# A nanobody interface on a DUF47 family protein

The target is a DUF47 family protein from Euryarchaeota, possibly a single domain of it. The site is a largely helical surface where acidic and polar side chains lie among hydrophobic ones.

Target sequence: MRCTICMVTASAVLEFLGKLVPGYDYRSKMSRLNTDRSVREKLVRELRKSATNLKEVSDLAYRDGRREVVDHIKDVLKGIDLFTVEIEGAPFGQSPLLKTDNVSDDDIDHMIEFDRQLALSLEIITKTSELVYEHVLKGETSDIVMQVRKVKKELDLMKNTFSDRLDYFMKR

Starting nanobody (VHH), 114 residues: QVQLVESGGGLVQVGGSLRLSCVVSGSISRVLSTGWYRQAPGKRREMVADIFRGGILMYAGSVKGRFTISRDNAKKTSYLQMNNVKPEDTGVYYCRLLSSRLYWGQGTQVTVSS

The two are predicted to dock like this:
Amino acid sequence: MRCTICMVTASAVLEFLGKLVPGYDYRSKMSRLNTDRSVREKLVRELRKSATNLKEVSDLAYRDGRREVVDHIKDVLKGIDLFTVEIEGAPFGQSPLLKTDNVSDDDIDHMIEFDRQLALSLEIITKTSELVYEHVLKGETSDIVMQVRKVKKELDLMKNTFSDRLDYFMKR
Amino acid sequence: QVQLVESGGGLVQVGGSLRLSCVVSGSISRVLSTGWYRQAPGKRREMVADIFRGGILMYAGSVKGRFTISRDNAKKTSYLQMNNVKPEDTGVYYCRLLSSRLYWGQGTQVTVSS
């Protein structure tokens, strides 16, 4: 795999990027379109998977009478639904940045850094949602609302980061 | 108007230490990460160390255990402590910040001599 930050010891961010497409790469004109498509598809798939897990948590919390938890999860689920629709409806394939033979190192750095931030947000959402599930199973409610709020905050950050990424792709 | 200004570069002997500083001026919302990159002559700019939101740290394998990144939010300053430097650490070191876009400093030269 070619790594544009190739001196880096593997991390969760790099692991996410390396799993999206063989040779994750914005340098080649041909690879830029495929990389962008793969990033968007991965975001939607993983967010929907997290939503499925959170629905299970909501069901458990409802049976245990934890209404506040259920209400906060409902907010997160609505946010995921709206964001995945936004990602799928975002313009694709026609930006000058995707069509040029001459992409600058600065453009490459921007594209990669947006993707690194999105990958970190996915990792946080996934891990926090799993922790919430474990806590609900144990009946440990003291931190659950705070943890669900952390998921919502991270989701909102993802929305803003994706918007900034899209703006960057489309300005050119 | 956001500016990043590096300082602390210079000549250092092999095995020595050097501390780089990066001061952020201007108003900036939502800092997603801050870090240090370097570029040796004839090579691409490469990541050295990053601090992500929540305090998550990332280091290049070649500097792990020798370099430490930190920041002081009150002073809007990040630091790169370089210990046990090697000849391959020679290059221009750039401060970098990501918010709605990337910002780069102008760079500071680090030269490791035997």
């Amino acid at each position: 795999m070619r790594c544009t930050i190739c001196m880096v010891t593997a991390s969760a961010v790099l692991e996410f990027l390396g799993k999206l497409v063989p040779g994750y790469d914005y340098r080649s004109k041909m690879s830029r379109l495929n990389t962008d498509r793969s990033v968007r598809e991965k975001l939607v798939r993983e967010l929907r998977k997290s939503a499925t897990n959170l629905k299970e948590v909501s069901d458990l919390a409802y049976r245990d009478g934890r209404r506040e938890v259920v209400d906060h999860i409902k907010d997160v689920l609505k946010g995921i639904d709206l964001f995945t629709v936004e990602i799928e409806g975002a313009p694709f394939g026609q930006s000058p940045l995707l069509k040029t033979d001459n992409v600058s190192d600065d453009d490459i750095d921007h594209m990669i850094e947006f993707d690194r931030q999105l990958a970190l947000s996915l990792e946080i959402i996934t891990k926090t949602s799993e922790l919430v599930y474990e806590h609900v199973l144990k009946g440990e409610t003291s931190d659950i609302v705070m943890q669900v709020r952390k998921v919502k905050k991270e989701l909102d950050l993802m929305k803003n980061t994706f918007s900034d990424r899209l703006d960057y792709f489309m300005k050119r | 108007q956001v500016q990043l200004v590096e300082s602390g570069g210079g000549l250092v002997q092999v095995g020595g230490s050097l501390r780089l500083s990066c001061v952020v001026s201007g108003s900036i919302s939502r800092v997603l990460s801050t870090g240090w990159y370097r570029q040796a002559p004839g090579k691409r700019r490469e990541m050295v160390a990053d601090i992500f939101r929540g305090g998550i740290l990332m280091y290049a394998g070649s500097v792990k255990g020798r370099f430490t990144i930190s920041r002081d939010n009150a002073k809007k300053t990040s630091y790169l402590q370089m210990n046990n430097v090697k000849p391959e650490d020679t290059g221009v070191y750039y401060c970098r910040l990501l918010s709605s876009r990337l910002y780069w400093g102008q760079g500071t030269q680090v030269t490791v001599s035997s």

Numbering runs sequentially along each chain, not by an antibody scheme. All structures here are computed, so read every effect on binding as a prediction, not a measurement. Each round mutates the current lead, initially the starting nanobody, and is compared with it.

## CDR3 and CDR1 against the target's helices

Round 1. What does Leu98Phe do in CDR3, where the binder's leucine packs against the target's Glu113 and Gln117?

Result: The modelled interface improves greatly, and this variant becomes the current lead. Phe98 keeps both contacts and also reaches the target's Phe114, while the binder's Ser100 settles against Asp164. The larger ring probably covers surface that leucine leaves open.

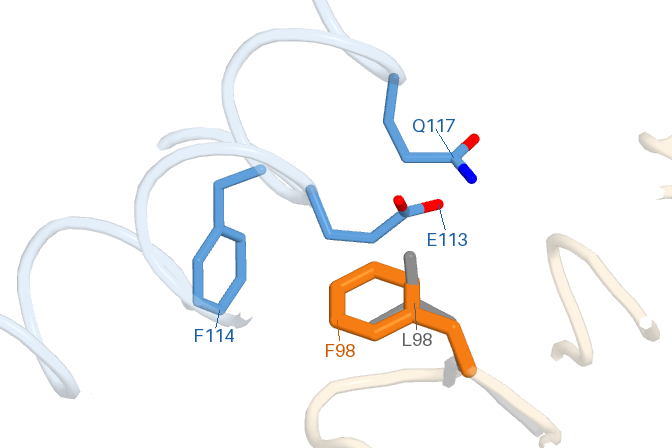
Leu98Phe beside Glu113, Phe114 and Gln117, with the old side chain gray, the new one orange and target residues blue. Throughout, dashed lines are the polar contacts of just the one model drawn; only those that persist from model to model count as bonds in the text.

Round 2. The binder's Leu32, in CDR1, rests on the target's Gln117 and Leu157. How does Leu32Arg fare?

Result: The modelled interface improves, and Arg32 is carried forward. In a shifted pose, it packs on Gln117 and Thr161, hydrogen-bonds to Asn160 and Thr161, and forms a salt bridge with Asp164. This patch seems to suit a polar side chain better than leucine.

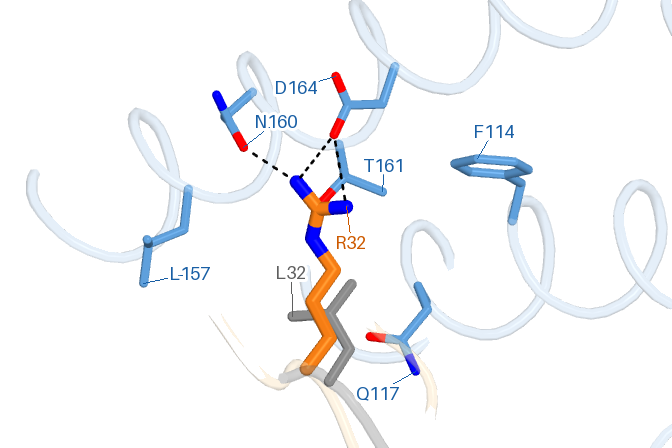
Leu32Arg with the target's Gln117, Leu157, Asn160, Thr161 and Asp164.

Round 3. The binder's Arg96 packs and forms a salt bridge with the target's Glu113, but also sits near the like-charged Arg116. What follows from Arg96Glu?

Result: The modelled interface deteriorates sharply, so Arg96 stays. The nanobody adopts a different pose, with Glu96 paired to the target's Lys171. In the original pose it would face another acid, Glu113, which probably outweighs any relief near Arg116.

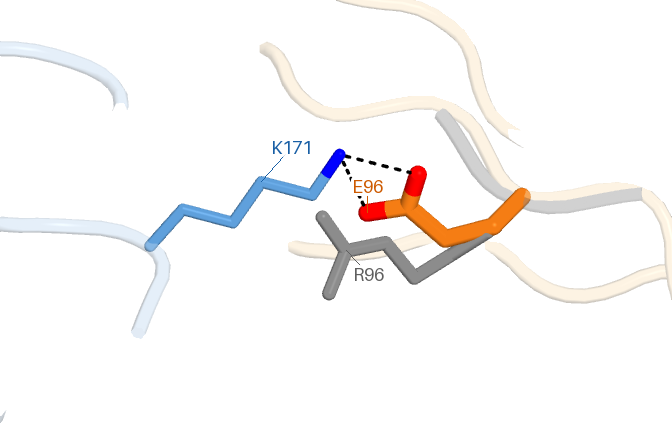
Arg96Glu near the target's Lys171, with the old binder laid onto the new pose.

Round 4. What about Ser100Lys, at a binder serine that now only grazes the target's His110, Phe114 and Asp164?

Result: The modelled interface is about the same, and the lead is unchanged. The pose shifts and Lys100 lies against Asp164 without a salt bridge. Bringing opposite charges close apparently does not guarantee a gain.

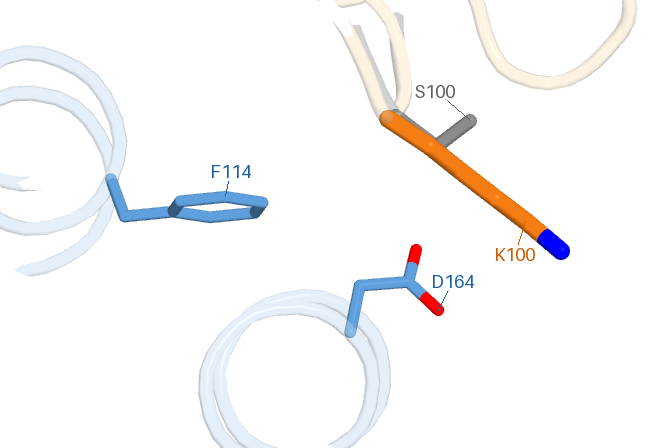
Ser100Lys with the target's Phe114 and Asp164.

Round 5. How does Arg32Asn affect the binder, given the arginine's contacts with the target's Gln117, Asn160, Thr161 and Asp164?

Result: The modelled interface holds roughly steady, and the lead keeps Arg32. Asn32 only brushes Gln117 and Thr161, while a shift in pose brings the binder's Arg30 onto Leu157. Arginine's bonds are dispensable here, so polarity may matter more than charge.

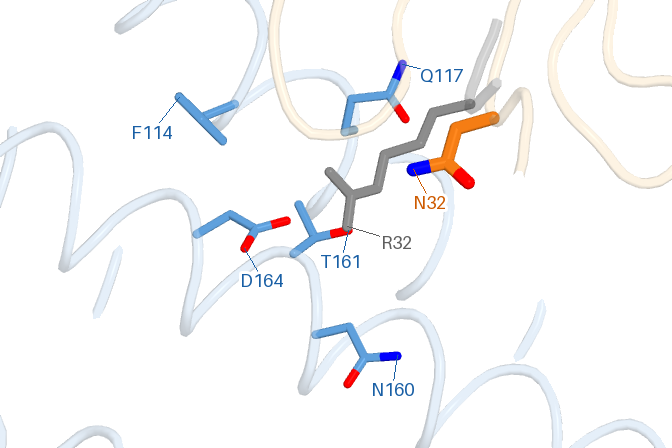
Arg32Asn with the target's Gln117, Asn160, Thr161 and Asp164.

Round 6. What does Ser99Phe + Ser100Lys + Leu102Ile do to CDR3? The binder's Ser99 has no stable contact, Ser100 grazes the target's His110, Phe114 and Asp164, and Leu102 packs on Asp109, His110 and Glu113, with a backbone hydrogen bond to His110.

Result: The modelled interface improves, and all three mutations enter the lead. Lys100 now forms a salt bridge with Asp164. Ile102 keeps the Asp109 and His110 contacts but leaves Glu113, and Phe99 finds no lasting partner. Elsewhere, the binder's Phe52 gains packing on Ser121 and Arg53 on Glu154, while Arg32 loses its bond to Asn160. The new bridge may help, but Ser100Lys alone was neutral, so no single mutation earns the credit.

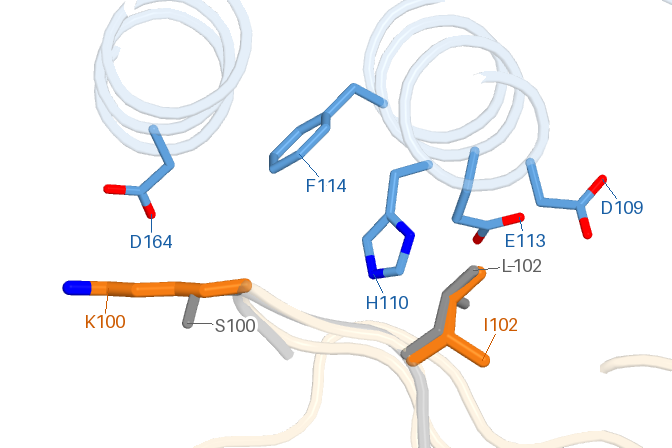
Leu102Ile and Ser100Lys with the target's Asp109, His110, Glu113, Phe114 and Asp164.

## The region around the target's Gln117

Round 7. The binder's Arg32, Asp50 and Arg53 form salt bridges with the target's Asp164, Arg116 and Glu154, respectively. What happens with Arg32Lys + Asp50Tyr + Arg53Trp?

Result: The modelled interface deteriorates severely, and the set is dropped. No reliable pose emerges, so new contacts cannot be described. Replacing two charged partners with bulky rings is a plausible cause, but the three effects cannot be separated.

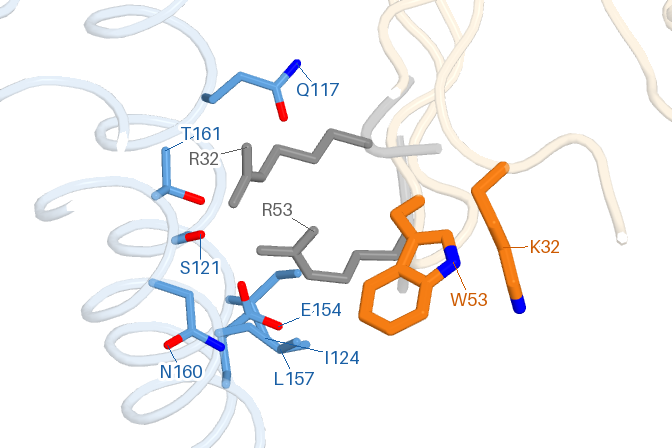
Arg53Trp and Arg32Lys laid onto the earlier design's pose, with target residues including Gln117, Ser121, Glu154 and Thr161.

Round 8. What is the effect of Ser33Ala in CDR1, where the binder's serine hydrogen-bonds to the target's Glu113, Arg116 and Gln117?

Result: The modelled interface deteriorates, and Ser33 is retained. Ala33 makes only faint contact with Gln117, and neighbouring Arg32 loses its hold on Thr161 and Asp164. The serine hydroxyl likely both satisfies this polar cluster and steadies the loop.

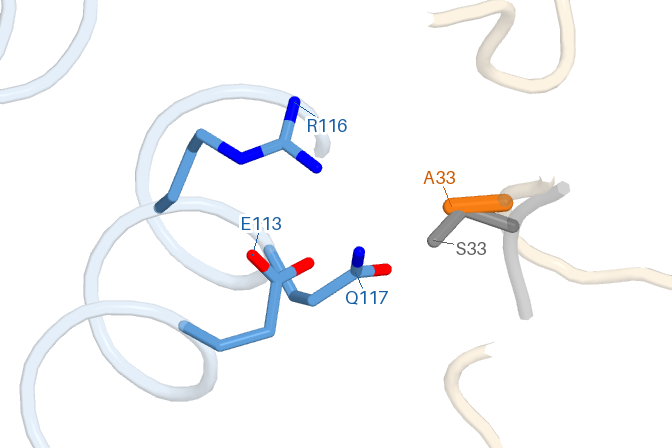
Ser33Ala with the target's Glu113, Arg116 and Gln117.

Round 9. The binder's Phe98 lies against the target's Glu113, Phe114 and Gln117. How does Phe98Arg compare?

Result: Here the modelled interface deteriorates greatly, and Phe98 remains. The nanobody docks differently, with Arg98 bridging to the target's Asp167 and hydrogen-bonding to the Arg172 backbone. Despite the nearby Glu113, the original spot appears to favor hydrophobic packing, which phenylalanine supplies best among the residues tried.

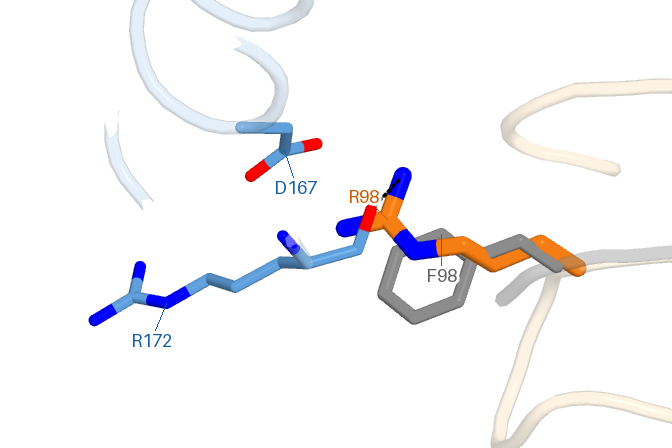
Phe98Arg near the target's Asp167 and Arg172, with the old binder laid onto the new pose.

Round 10. What does Arg32Leu do in the current lead, where the arginine touches the target's Gln117 and bonds to Thr161 and Asp164?

Result: With leucine back, the modelled interface deteriorates, so Arg32 stays. Leu32 returns to Gln117 and Leu157, the pose shifts, and the binder's Ser33, Met47 and Asp50 each lose a contact with Arg116. This agrees with round 2 and again suggests a polar preference.

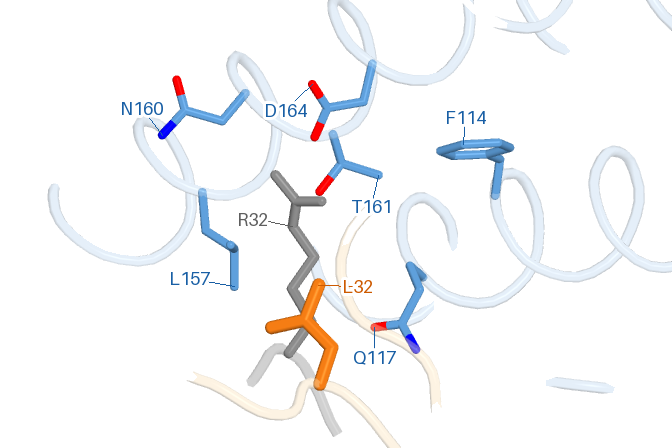
Arg32Leu with the target's Gln117, Leu157, Thr161 and Asp164.

Round 11. How does Arg32Leu + Ser33Ala + Phe52Leu fare? The binder's Arg32 bonds to the target's Thr161 and Asp164, and Ser33 to Glu113, Arg116 and Gln117. Phe52, in CDR2, covers Gln117, Leu120, Ser121 and Ile124.

Result: The modelled interface deteriorates, and none is kept. In a shifted pose, Leu32 packs on Gln117 and Leu157 and makes a backbone hydrogen bond with Gln117. Ala33 loses the serine's bonds, and Leu52 rests on Arg116 and Leu120. The first two mutations are each unfavorable alone, so this round cannot establish the part played by Phe52Leu.

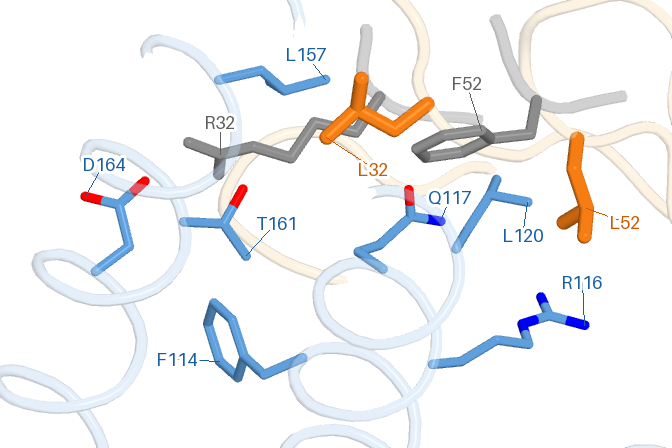
Arg32Leu and Phe52Leu with the target's Arg116, Gln117, Leu120, Leu157 and Asp164.

Round 12. What comes of Arg32Tyr + Phe52Ser + Tyr59Lys? The binder's Arg32 bonds to the target's Thr161 and Asp164, Phe52 covers the patch around Leu120, and Tyr59 skims Ala12.

Result: The lead stands, because the modelled interface deteriorates. Tyr32 packs on Gln117 and Thr161 and hydrogen-bonds to Asp164, Ser52 bonds to Arg116 and Gln117, and Lys59 has no stable contact. The binder's Ser33 loses its bonds to Glu113 and Gln117. The new hydrogen bonds may not repay this loss and the missing ring at 52, though no mutation is isolated.

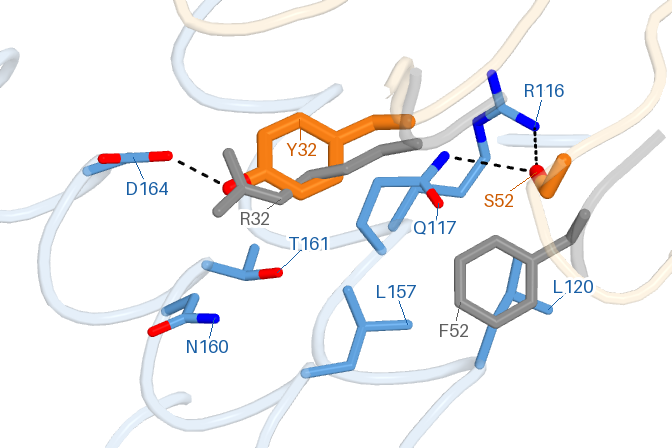
Arg32Tyr and Phe52Ser with the target's Arg116, Gln117, Leu120, Thr161 and Asp164.

## CDR2 and its surroundings

Round 13. The binder's Met58 packs against the target's Phe16 and Arg116. What does Met58Gln change?

Result: The modelled interface is essentially unchanged, and Met58 stays. Gln58 hydrogen-bonds to Arg116 and packs on Leu120. These contacts seem a fair exchange for methionine's packing.

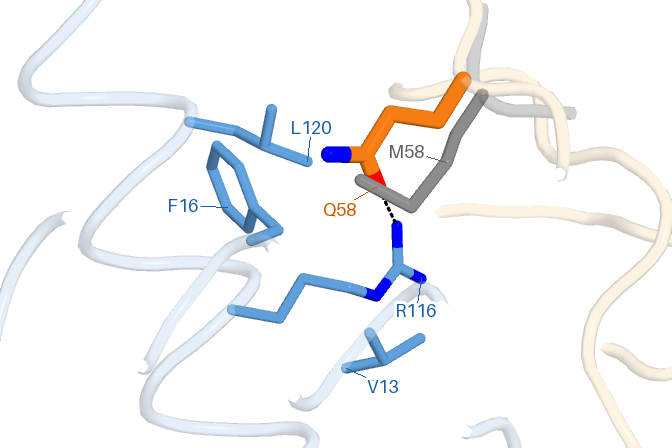
Met58Gln with the target's Val13, Phe16, Arg116 and Leu120.

Round 14. How does the binder respond to Tyr59Phe, where the tyrosine only skims the target's Ala12?

Result: There is no clear change in the modelled interface, and the lead keeps Tyr59. Phe59 is just as peripheral, though the binder's Met58 gains contact with Val13. The hydroxyl probably contributes little at this edge.

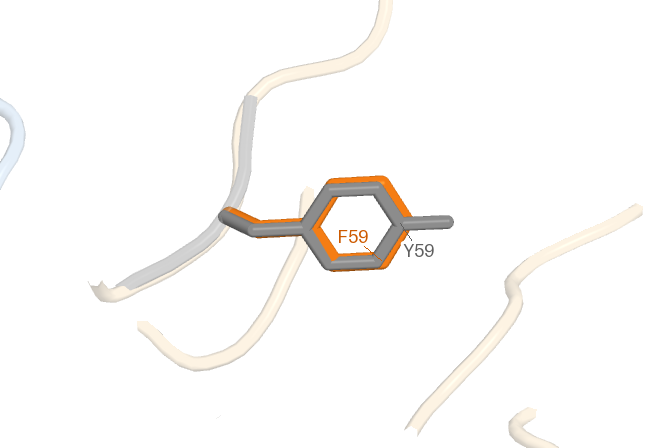
Tyr59Phe, with no target residue close enough to be drawn.

Round 15. The binder's Arg53 hydrogen-bonds to the target's Ser121, packs on Glu154 and Leu157, and forms a salt bridge with Glu154. What happens with Arg53Lys?

Result: The modelled interface deteriorates, so Arg53 is retained. Lys53 keeps only the salt bridge. In CDR1, Arg32 loses its bridge to Asp164 and Ser33 its bonds to Glu113 and Arg116. Charge alone seems insufficient: arginine's broad, flat guanidinium group can pack and bond in several directions.

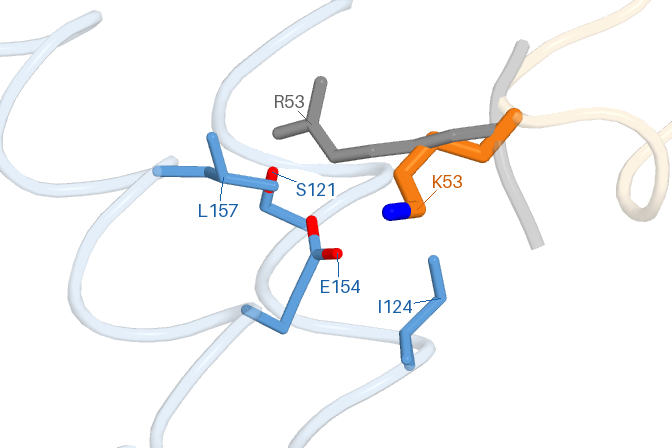
Arg53Lys with the target's Ser121, Ile124, Glu154 and Leu157.

Round 16. What does Phe52Leu do alone, replacing the binder's ring on the target's Gln117, Leu120, Ser121 and Ile124?

Result: Again the modelled interface deteriorates, and Phe52 stays. Leu52 reaches only Leu120, and the binder's Ser33 loses its bonds to Arg116 and Gln117. Leucine is probably too small to span this patch, consistent with the other variants that remove the ring.

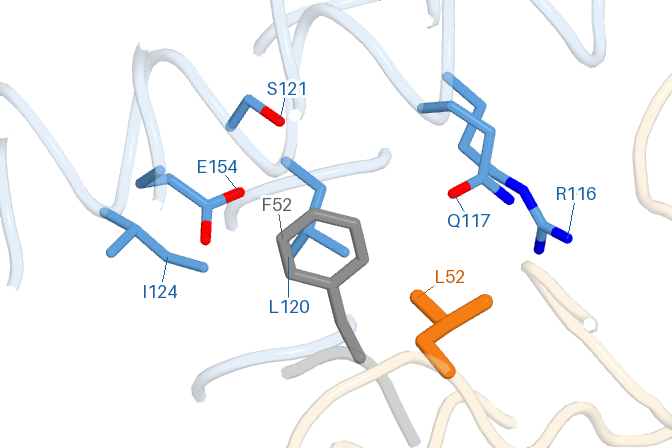
Phe52Leu with the target's Gln117, Leu120, Ser121 and Ile124.

Round 17. What follows from Arg53Thr + Gly54Asp + Arg101Ser? The binder's Arg53 engages the target's Ser121, Glu154 and Leu157, and Gly54 grazes Ile124. In CDR3, Arg101 bridges to Asp106, hydrogen-bonds to His110 and packs on Tyr168, near the like-charged Lys171.

Result: The modelled interface deteriorates sharply, and the set is discarded. Thr53 has no lasting contact, Asp54 still only grazes Ile124, and Ser101 keeps just the His110 bond. The pose shifts, with Arg32 leaving Thr161 and Asp164 for Ser121 and Glu154. Removing two arginines and adding an acid likely suits this acid-rich surface poorly, though the individual shares are unknown.

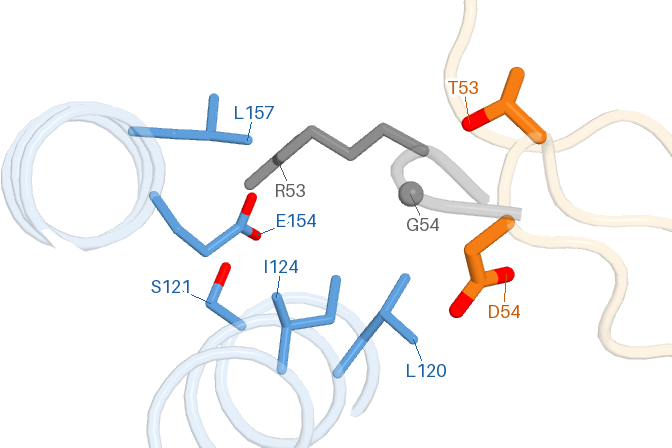
Arg53Thr and Gly54Asp with the target's Ser121, Ile124, Glu154 and Leu157.

## What this target wants from a binder

The best design is the lead from round 6, carrying Leu32Arg + Leu98Phe + Ser99Phe + Ser100Lys + Leu102Ile. Its modelled interface is confidently predicted and greatly improved over the start.

Final sequence: QVQLVESGGGLVQVGGSLRLSCVVSGSISRVRSTGWYRQAPGKRREMVADIFRGGILMYAGSVKGRFTISRDNAKKTSYLQMNNVKPEDTGVYYCRLFFKRIYWGQGTQVTVSS

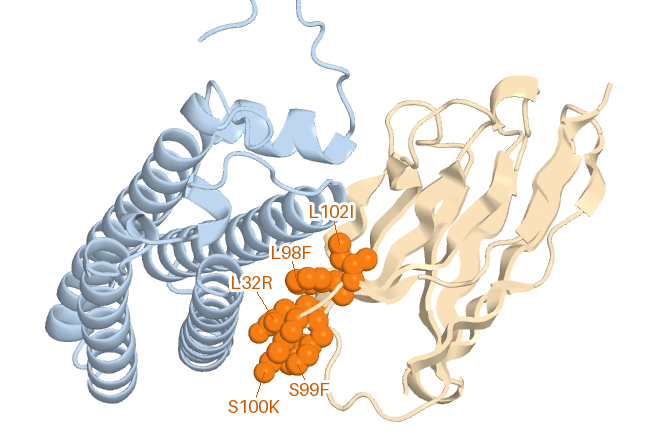
The whole final complex, with the target pale blue, the binder pale orange and side chains that differ from the start as orange spheres.

The predictions favor aromatic rings at binder positions 98, against the target's Phe114, and 52, across Leu120 and Ile124. They favor the hydroxyl of Ser33 among Glu113, Arg116 and Gln117, and arginines at 96 and 53, paired with Glu113 and Glu154. Position 32 appears to prefer a polar residue: arginine outperforms leucine, and asparagine matched arginine in an earlier lead.

The binder's Asp50 and Arg101 also form modelled salt bridges, with Arg116 and Asp106, but are only tested alongside other mutations. Phe99, Lys100 and Ile102 are supported as a set. Position 58 tolerates glutamine, and 59 phenylalanine.

The predictions argue against reversing the charge at 96, putting arginine at 98, shrinking the ring at 52, removing the hydroxyl at 33, or treating lysine as a substitute for Arg53.